The starting design is an antibody Fv directed at a polyketide cyclase.

Target: MSQFSVFESTVLIHLPVHRVWELLTDWAAAPLWIHGIGSMHSDDPQLKVGTNLVYRVAGHERVYRVHELIENRLLILHTSENPDGLSYRYDLKDDAGYTEVVLQVAIINPDLSVEQCEELAANIRESEGDKLDQLRLYAEQAP

Starting design: VH: QVQLVQSGAEVKKPGASVKVSCKAFGYIFTYYDIHWVRQAPGQGLEWVGWIDPYDGDTNYAQKFQGRVTMTRDTSISTAYMELSRLRSDDTAVYYCARELNLTTALEIWGQGTMVTVSS VL: DIQMTQSPSSVSASVGDRVTIACRASESVSNNLNWYQQRPGKAPQLLIYAAKLLKSGVPSRFSGSGSGTDFTLTINSLQPEDFATYYCQQYYDLPLTFGGGTKLEIK

The two are predicted to dock like this:
């Protein structure tokens, strides 16, 4: 599957990896750090490859599909069903007791021209470029 | 260049219908909802509804339910809004707008279409 | 429906002034709030989305703040091109609703 890289971001979250993983995969809390969504839930009580994460945006229902999962290390979500065809790859790594998180966002729709990919990527950078920083702020909130 | 180009101004009598077109350029038409927003002269903005061009799904403000129909033709990247049983208080500029990355922040706006309803 | 109340309805200011416009939602909209600028005879233009995120190309003198029910748009060092009407808009729930607008006039 060809990919068009949209953006990559990296943050250090001052929590251990298992805590960041718990926060990242707490779907009910996703609206607290993901801009623009009203709710999110899993269609499967057990998180696994192929699980659909159903979310609402102003009355519009959309789906992330879990493409790959390695607990405390890797989460890859796809929206490869039309209309957008995106891949969200989260890599978690221990860094001296804290967590380094890398988010890589790519367009995985093979039917798009380079020009179409550039337009879509610009839009995604605009709306989602701070996504990982929002996760960090949410995760580190104290009190 | 990303833009939305709307059909020209319309003058209608009460009880008639109007159909406004909104042609999209420079982006993947089916990837973004198209919203319709109106503005009566000297007044604020009022949301009419949206259409998802991918599957044709729609959502209308309750005030317009039963009088508005939103459609699209994906072969020409064009969205349409039809408003029936027009009344004088439907006089407004009607805008189409494209959302930002499946959010409802309305990033790209058409130039507007003045619809005047008068006897 | 979620009602959006803007204040003031109009404000007179001079170039260089700092202006703050308030927007209140009738119930929490989280951070799901946009700000638009509309110049006379033109379509609205998106300034800020998600309460505080500046749209690409919008000058840094514009800023947004707030969450829940109370939001503000601030314009630092007002410029001649900033004289326009400003609208807030929630997208937490349907129908999408706008504030009544704040007209910013030159003093």
């Amino acid at each position: 599957m060809s990919q068009f890289s949209v953006f990559e971001s990296t943050v250090l979250i001052h929590l251990p990896v298992h805590r960041v993983w718990e926060l990242l995969t707490d779907w009910a809390a996703a609206p607290l750090w993901i801009h623009g969504i009203g709710s999110m839930h899993s269609d499967d009580p057990q998180l696994k490859v192929g699980t659909n994460l159903v979310y609402r945006v102003a009355g519009h229902e959309r789906v992330y599909r879990v493409h790959e999962l390695i607990e405390n290390r890797l989460l890859i979500l796809h929206t490869s069903e039309n209309p957008d065809g995106l891949s969200y790859r989260y890599d978690l790594k221990d860094d001296a007791g804290y967590t380094e998180v890398v988010l890589q966002v790519a367009i995985i729709n093979p039917d798009l021209s380079v020009e179409q990919c550039e337009e879509l990527a610009a839009n995604i950078r605009e709306s989602e470029g701070d996504k990982l920083d929002q996760l960090r702020l949410y995760a580190e909130q104290a009190p | 260049q990303v833009q939305l180009v709307q059909s020209g101004a319309e003058v209608k009598k009460p009880g008639a219908s109007v159909k406004v077109s909104c042609k999209a350029f420079g982006y993947i038409f089916t990837y973004y909802d198209i919203h319709w927003v109106r503005q009566a002269p000297g007044q604020g903005l009022e949301w009419v509804g949206w259409i998802d061009p991918y599957d044709g799904d729609t959502n209308y403000a309750q005030k317009f339910q039963g009088r508005v129909t939103m459609t699209r033709d994906t072969s020409i990247s064009t969205a349409y809004m039809e408003l029936s049983r027009l009344r004088s208080d439907d006089t407004a500029v009607y805008y189409c707008a494209r959302e930002l990355n499946l959010t409802t922040a309305l990033e790209i706006w058409g130039q507007g279409t003045m619809v005047t309803v008068s006897s | 429906d979620i009602q959006m109340t803007q204040s003031p309805s109009s404000v007179s200011a001079s170039v260089g002034d700092r202006v703050t416009i308030a927007c209140r939602a009738s119930e929490s909209v989280s951070n799901n709030l946009n700000w638009y600028q509309q110049r006379p005879g033109k379509a609205p233009q998106l300034l800020i989305y998600a309460a505080k995120l500046l749209k690409s190309g919008v000058p840094s003198r514009f800023s947004g703040s707030g969450s829940g029910t109370d939001f503000t748009l601030t314009i630092n060092s007002l410029q001649p091109e900033d004289f326009a009407t400003y609208y807030c808009q929630q997208y937490y729930d349907l129908p999408l609703t706008f504030g009544g607008g704040t007209k910013l006039e030159i003093k």

Residues are numbered sequentially along each chain. All structures and outcomes here are model predictions, and experiments might show otherwise.

Heavy-chain CDR-H1 and CDR-H3 lie along the target's helical stretch from Q116 to E128, with CDR-H1 also reaching the target's loop residues P83, D84 and L112. CDR-H2 meets target H60, while the light chain contacts target H35, G36, A58 and E126.

## Candidate 1: heavy-chain L102→E

Heavy-chain L102, in CDR-H3, grazes target V57. Is predicted binding tighter or looser with glutamate?

Result: Neither, really, so the starting design remains the reference. Glutamate hydrogen-bonds to target Y55 but sits near target E128, where repulsion may cancel the gain.

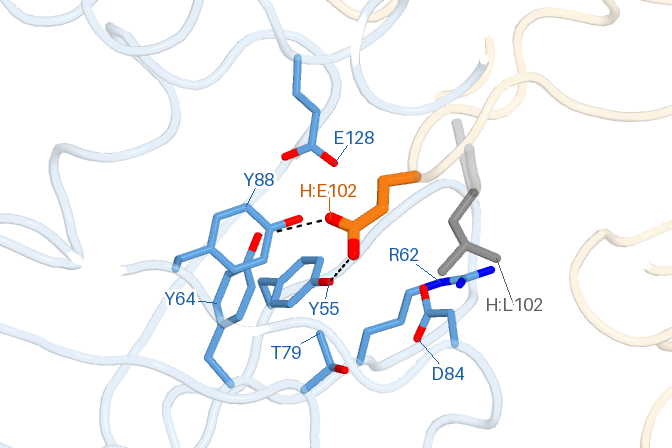
Heavy-chain L102→E, with the old side chain gray, the new one orange, and target residues including Y55, R62 and E128 blue. Throughout, dashed lines are the polar contacts of just the one model drawn; the text goes by what most predictions agree on, which may be fewer bonds.

## Candidate 2: heavy-chain L100→N

Heavy-chain L100, in CDR-H3, rests against target E126 and S127. Claim: asparagine makes a better predicted binder. Agree or disagree?

Result: Disagree; it is predicted to bind worse. No reliable pose emerges, but a smaller, polar side chain probably covers the helix less well.

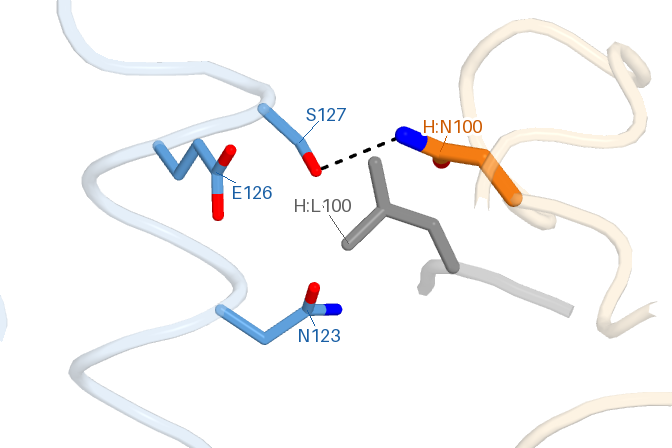
Heavy-chain L100→N beside target N123, E126 and S127.

## Candidate 3: heavy-chain T30→N

Heavy-chain T30, in CDR-H1, only brushes target P83. What does asparagine do to predicted affinity?

Result: It leaves it about unchanged. Asparagine makes equally little contact, suggesting a peripheral position.

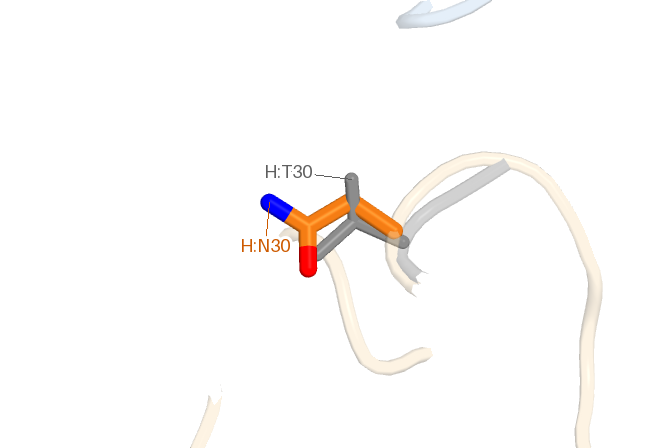
Heavy-chain T30→N, with no target residue near enough to draw.

## Candidate 4: heavy-chain R98→S

Heavy-chain R98, a framework residue, forms a salt bridge with target E119. Should we expect tighter or looser binding with serine?

Result: Far looser, by prediction. The binder cannot be placed with confidence, probably because short, neutral serine cannot replace the charge pair.

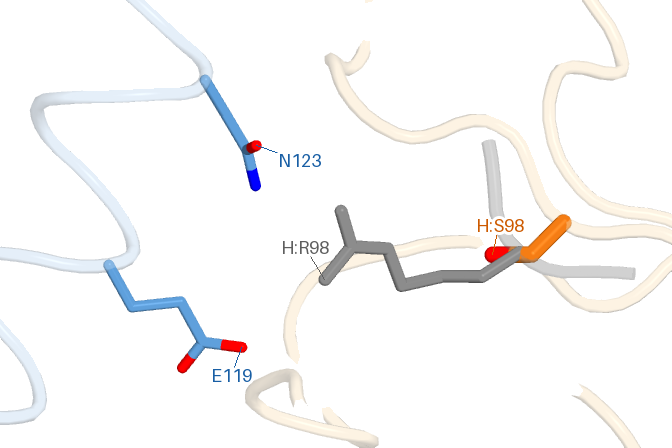
Heavy-chain R98→S beside target E119 and N123.

## Candidate 5: heavy-chain I28→A

Heavy-chain I28, in CDR-H1, lies against target L112 and Q116. Claim: alanine improves on the reference. Agree or disagree?

Result: Agree; it is predicted to bind better and becomes the reference. Alanine touches only target Q116, and its small size may let the loop settle more comfortably. Elsewhere, target E126 gains a salt bridge with light-chain K55, though it also nears the like-charged heavy-chain E107.

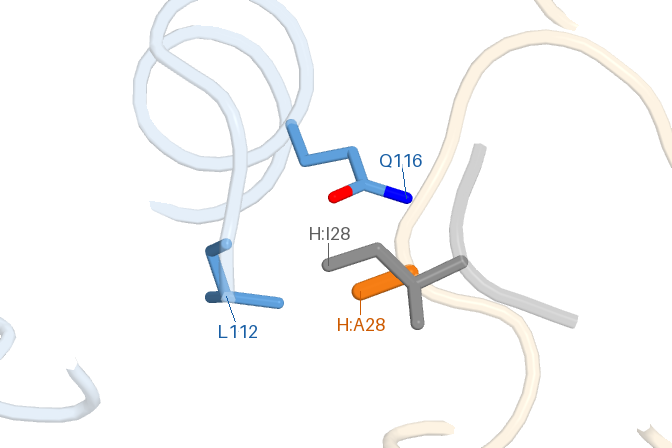
Heavy-chain I28→A beside target L112 and Q116.

## Candidate 6: heavy-chain Y31→N

Heavy-chain Y31, in CDR-H1, hydrogen-bonds to target N109 and leans on target L112 and L120. What does asparagine do to computed affinity?

Result: It lowers it greatly. The pose is uncertain, but asparagine is probably too small and polar for these leucines.

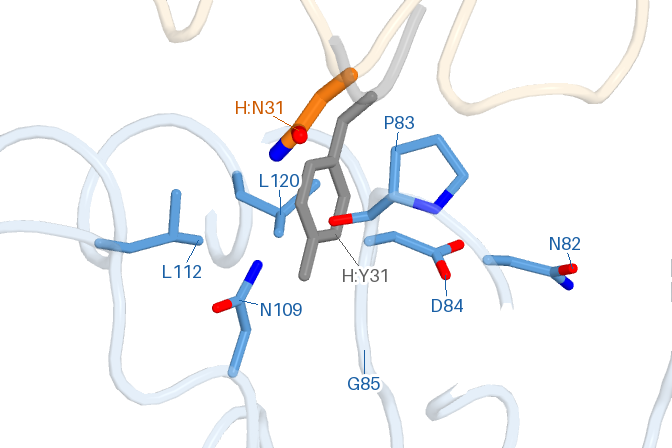
Heavy-chain Y31→N near target N109, L112 and L120.

## Candidate 7: heavy-chain Y31→F

The same tyrosine bonds to target N109 beside the target's leucines. Is modelled binding tighter or looser with phenylalanine, which lacks the hydroxyl?

Result: Neither, really. The ring contacts target P83, D84, L112 and L120, while heavy-chain L100 loses touch with target N123. Nonpolar contact seems to matter more here than the hydrogen bond.

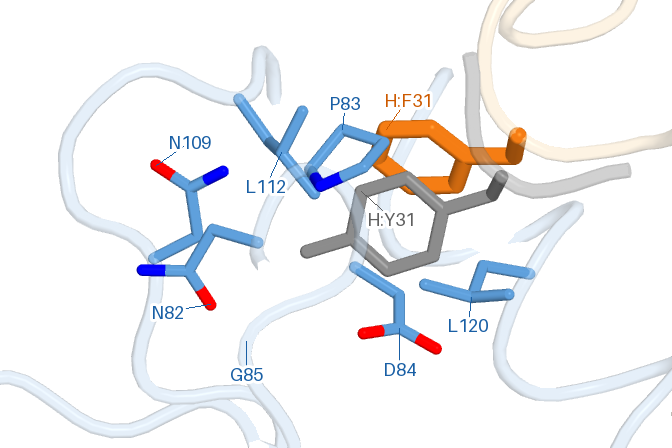
Heavy-chain Y31→F near target P83, D84, L112 and L120.

## Candidate 8: light-chain K55→P

Light-chain K55, in CDR-L2, forms a salt bridge with target E126. Claim: proline gives better predicted binding. Agree or disagree?

Result: Disagree; it is about equal. Proline hardly reaches target E126, while heavy-chain D52 gains a hydrogen bond to target N82. The bridge may be worth little, or the new bond may compensate.

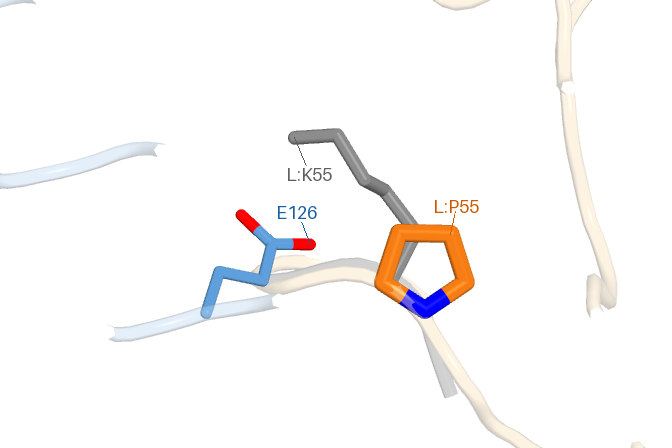
Light-chain K55→P beside target E126.

## Candidate 9: light-chain Y49→E

Light-chain Y49, in the framework, rests on target E126 and hydrogen-bonds to its backbone. How does glutamate affect predicted affinity?

Result: It stays about the same. Glutamate makes no lasting target contact, and light-chain K55 loses its packing against target E126. Heavy-chain D52 again bonds to target N82, possibly offsetting these losses.

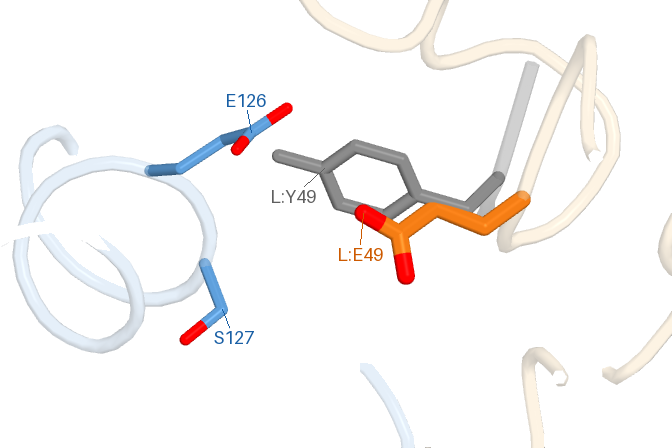
Light-chain Y49→E beside target E126 and S127.

## Candidate 10: heavy-chain Y32→K

Heavy-chain Y32, in CDR-H1, hydrogen-bonds to target E119 and N123 and lies against the latter. Is computed binding tighter or looser with lysine?

Result: Far looser, with no dependable pose. Although the helix is acidic, a flexible positive side chain apparently cannot replace the ring and its well-placed hydroxyl.

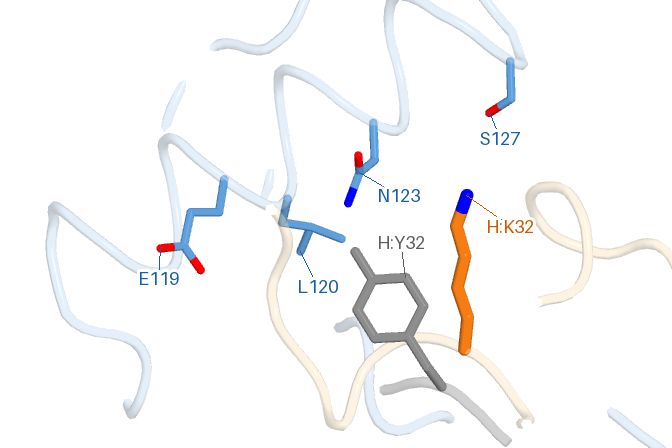
Heavy-chain Y32→K near target E119, L120 and N123.

## Candidate 11: light-chain K55→S

The reference retains light-chain K55, paired with target E126. Claim: serine makes a better predicted binder. Agree or disagree?

Result: Disagree; the two are about level. As with proline, contact with target E126 nearly vanishes and heavy-chain D52 bonds to target N82. Such different replacements behaving alike suggests the lysine is dispensable.

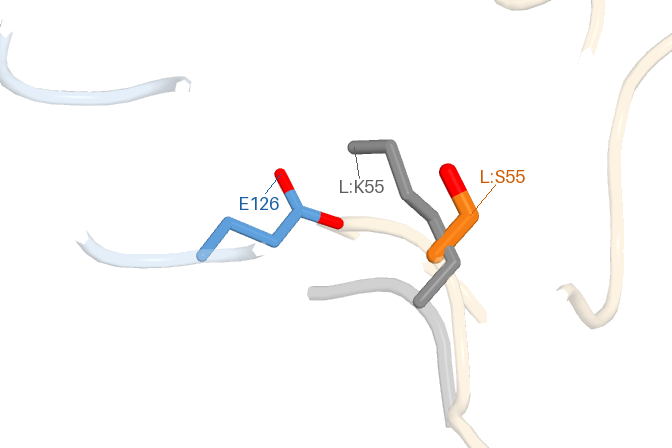
Light-chain K55→S beside target E126.

## Candidate 12: heavy-chain Y31→I

Heavy-chain Y31 still bonds to target N109 and touches target L112 and L120. What does isoleucine do to predicted affinity?

Result: It raises it greatly, and this candidate becomes the reference. Isoleucine contacts target P83, D84, L112 and L120, and heavy-chain Y32 gains packing against target E119. Phenylalanine touches the same patch without benefit, so those contacts alone do not explain the gain. The compact, branched shape may fit better.

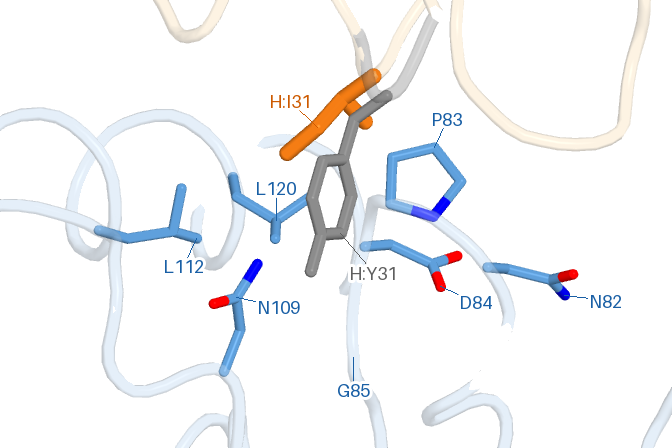
Heavy-chain Y31→I near target P83, D84, L112 and L120.

## Candidate 13: light-chain L96→I

Light-chain L96, in CDR-L3, skims target A58. Is predicted binding tighter or looser with isoleucine?

Result: Neither, really. The contact stays marginal, which probably explains the tolerance, although heavy-chain N101 loses a backbone hydrogen bond to target S127.

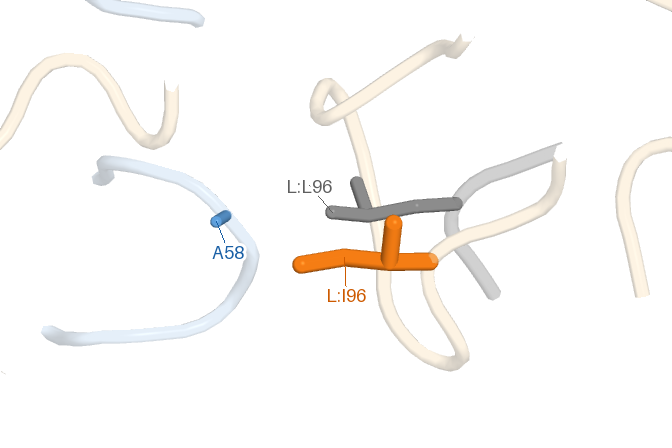
Light-chain L96→I beside target A58.

## Candidate 14: heavy-chain N101→H

Heavy-chain N101, in CDR-H3, touches target I124 and bonds through its backbone to target S127. Claim: histidine improves on the reference. Agree or disagree?

Result: Agree; it is predicted to bind better and becomes the reference. Histidine keeps those contacts, hydrogen-bonds to target D84, reaches target L120 and adds a backbone bond to target N123. Its ring plausibly helps by spanning loop and helix. Target N123 also gains a bond to heavy-chain E107, but loses its bond to heavy-chain Y32 and its contact with heavy-chain L100. Light-chain L94 leaves target G59.

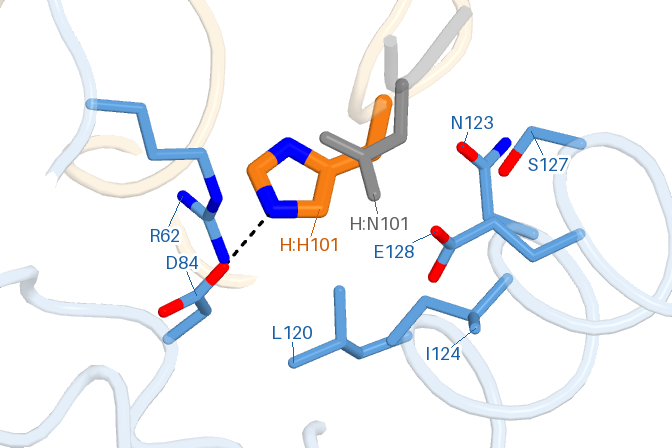
Heavy-chain N101→H near target D84, L120, N123, I124 and S127.

## Candidate 15: light-chain Y91→H

Light-chain Y91, in CDR-L3, sits against target G36 and V57. What does histidine do to modelled affinity?

Result: It leaves it about unchanged. The smaller ring keeps only target G36, suggesting the other contact adds little.

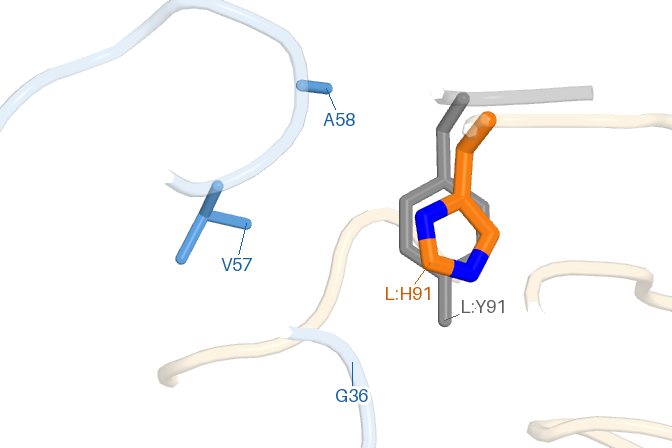
Light-chain Y91→H beside target G36, V57 and A58.

## Candidate 16: heavy-chain A28→I

Heavy-chain A28 touches target Q116. Is predicted binding tighter or looser with the original isoleucine restored?

Result: Far looser. Isoleucine regains target L112, and the backbone of light-chain Y92 bonds to target R56, so the contacts do not explain the loss. Crowding is a possible cause, consistent with candidate 5.

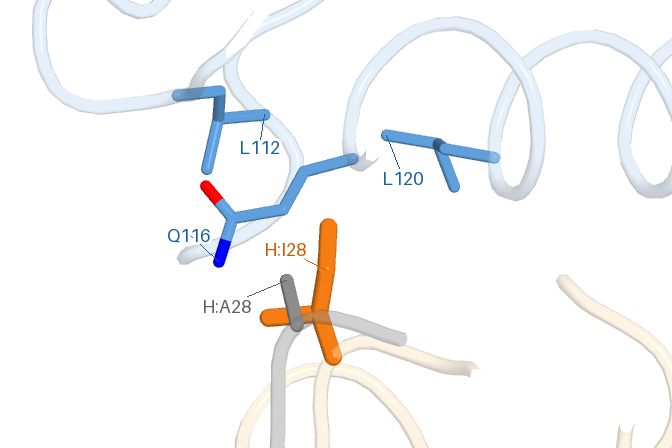
Heavy-chain A28→I beside target L112, Q116 and L120.

## The best design and what the target favors

The top-ranked design is candidate 14, carrying heavy-chain I28→A + Y31→I + N101→H. It has a confidently modelled interface and is predicted to bind far better than the start.

Final design: VH: QVQLVQSGAEVKKPGASVKVSCKAFGYAFTIYDIHWVRQAPGQGLEWVGWIDPYDGDTNYAQKFQGRVTMTRDTSISTAYMELSRLRSDDTAVYYCARELHLTTALEIWGQGTMVTVSS VL: DIQMTQSPSSVSASVGDRVTIACRASESVSNNLNWYQQRPGKAPQLLIYAAKLLKSGVPSRFSGSGSGTDFTLTINSLQPEDFATYYCQQYYDLPLTFGGGTKLEIK

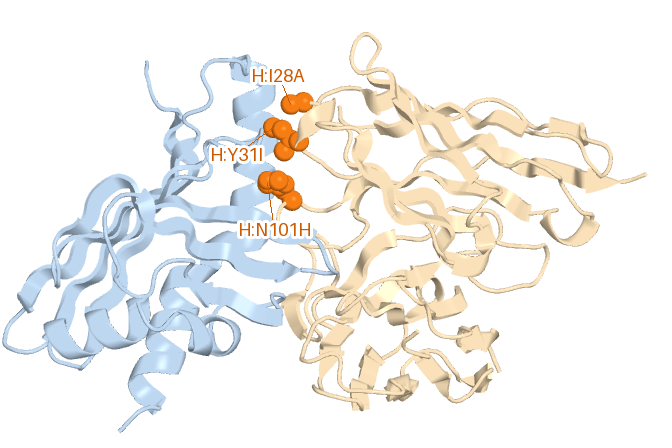
The final complex, with the target pale blue, the binder pale orange and side chains that differ from the start as orange spheres.

The predictions favor a heavy chain fitted closely to the target's helix and neighboring P83–D84 loop. That means small alanine at heavy-chain 28, branched, nonpolar isoleucine at heavy-chain 31 against target L112 and L120, and histidine at heavy-chain 101 to reach target D84. They also favor keeping heavy-chain R98 for its salt bridge to target E119, heavy-chain Y32 for its ring and hydroxyl, and heavy-chain L100 for its nonpolar cover.

Heavy-chain 30 and 102 and light-chain 49, 55, 91 and 96 tolerate the changes tried. The predicted penalties all fall in the heavy chain, and argue against isoleucine's bulk at 28, asparagine at 31 or 100, lysine at 32 and serine at 98.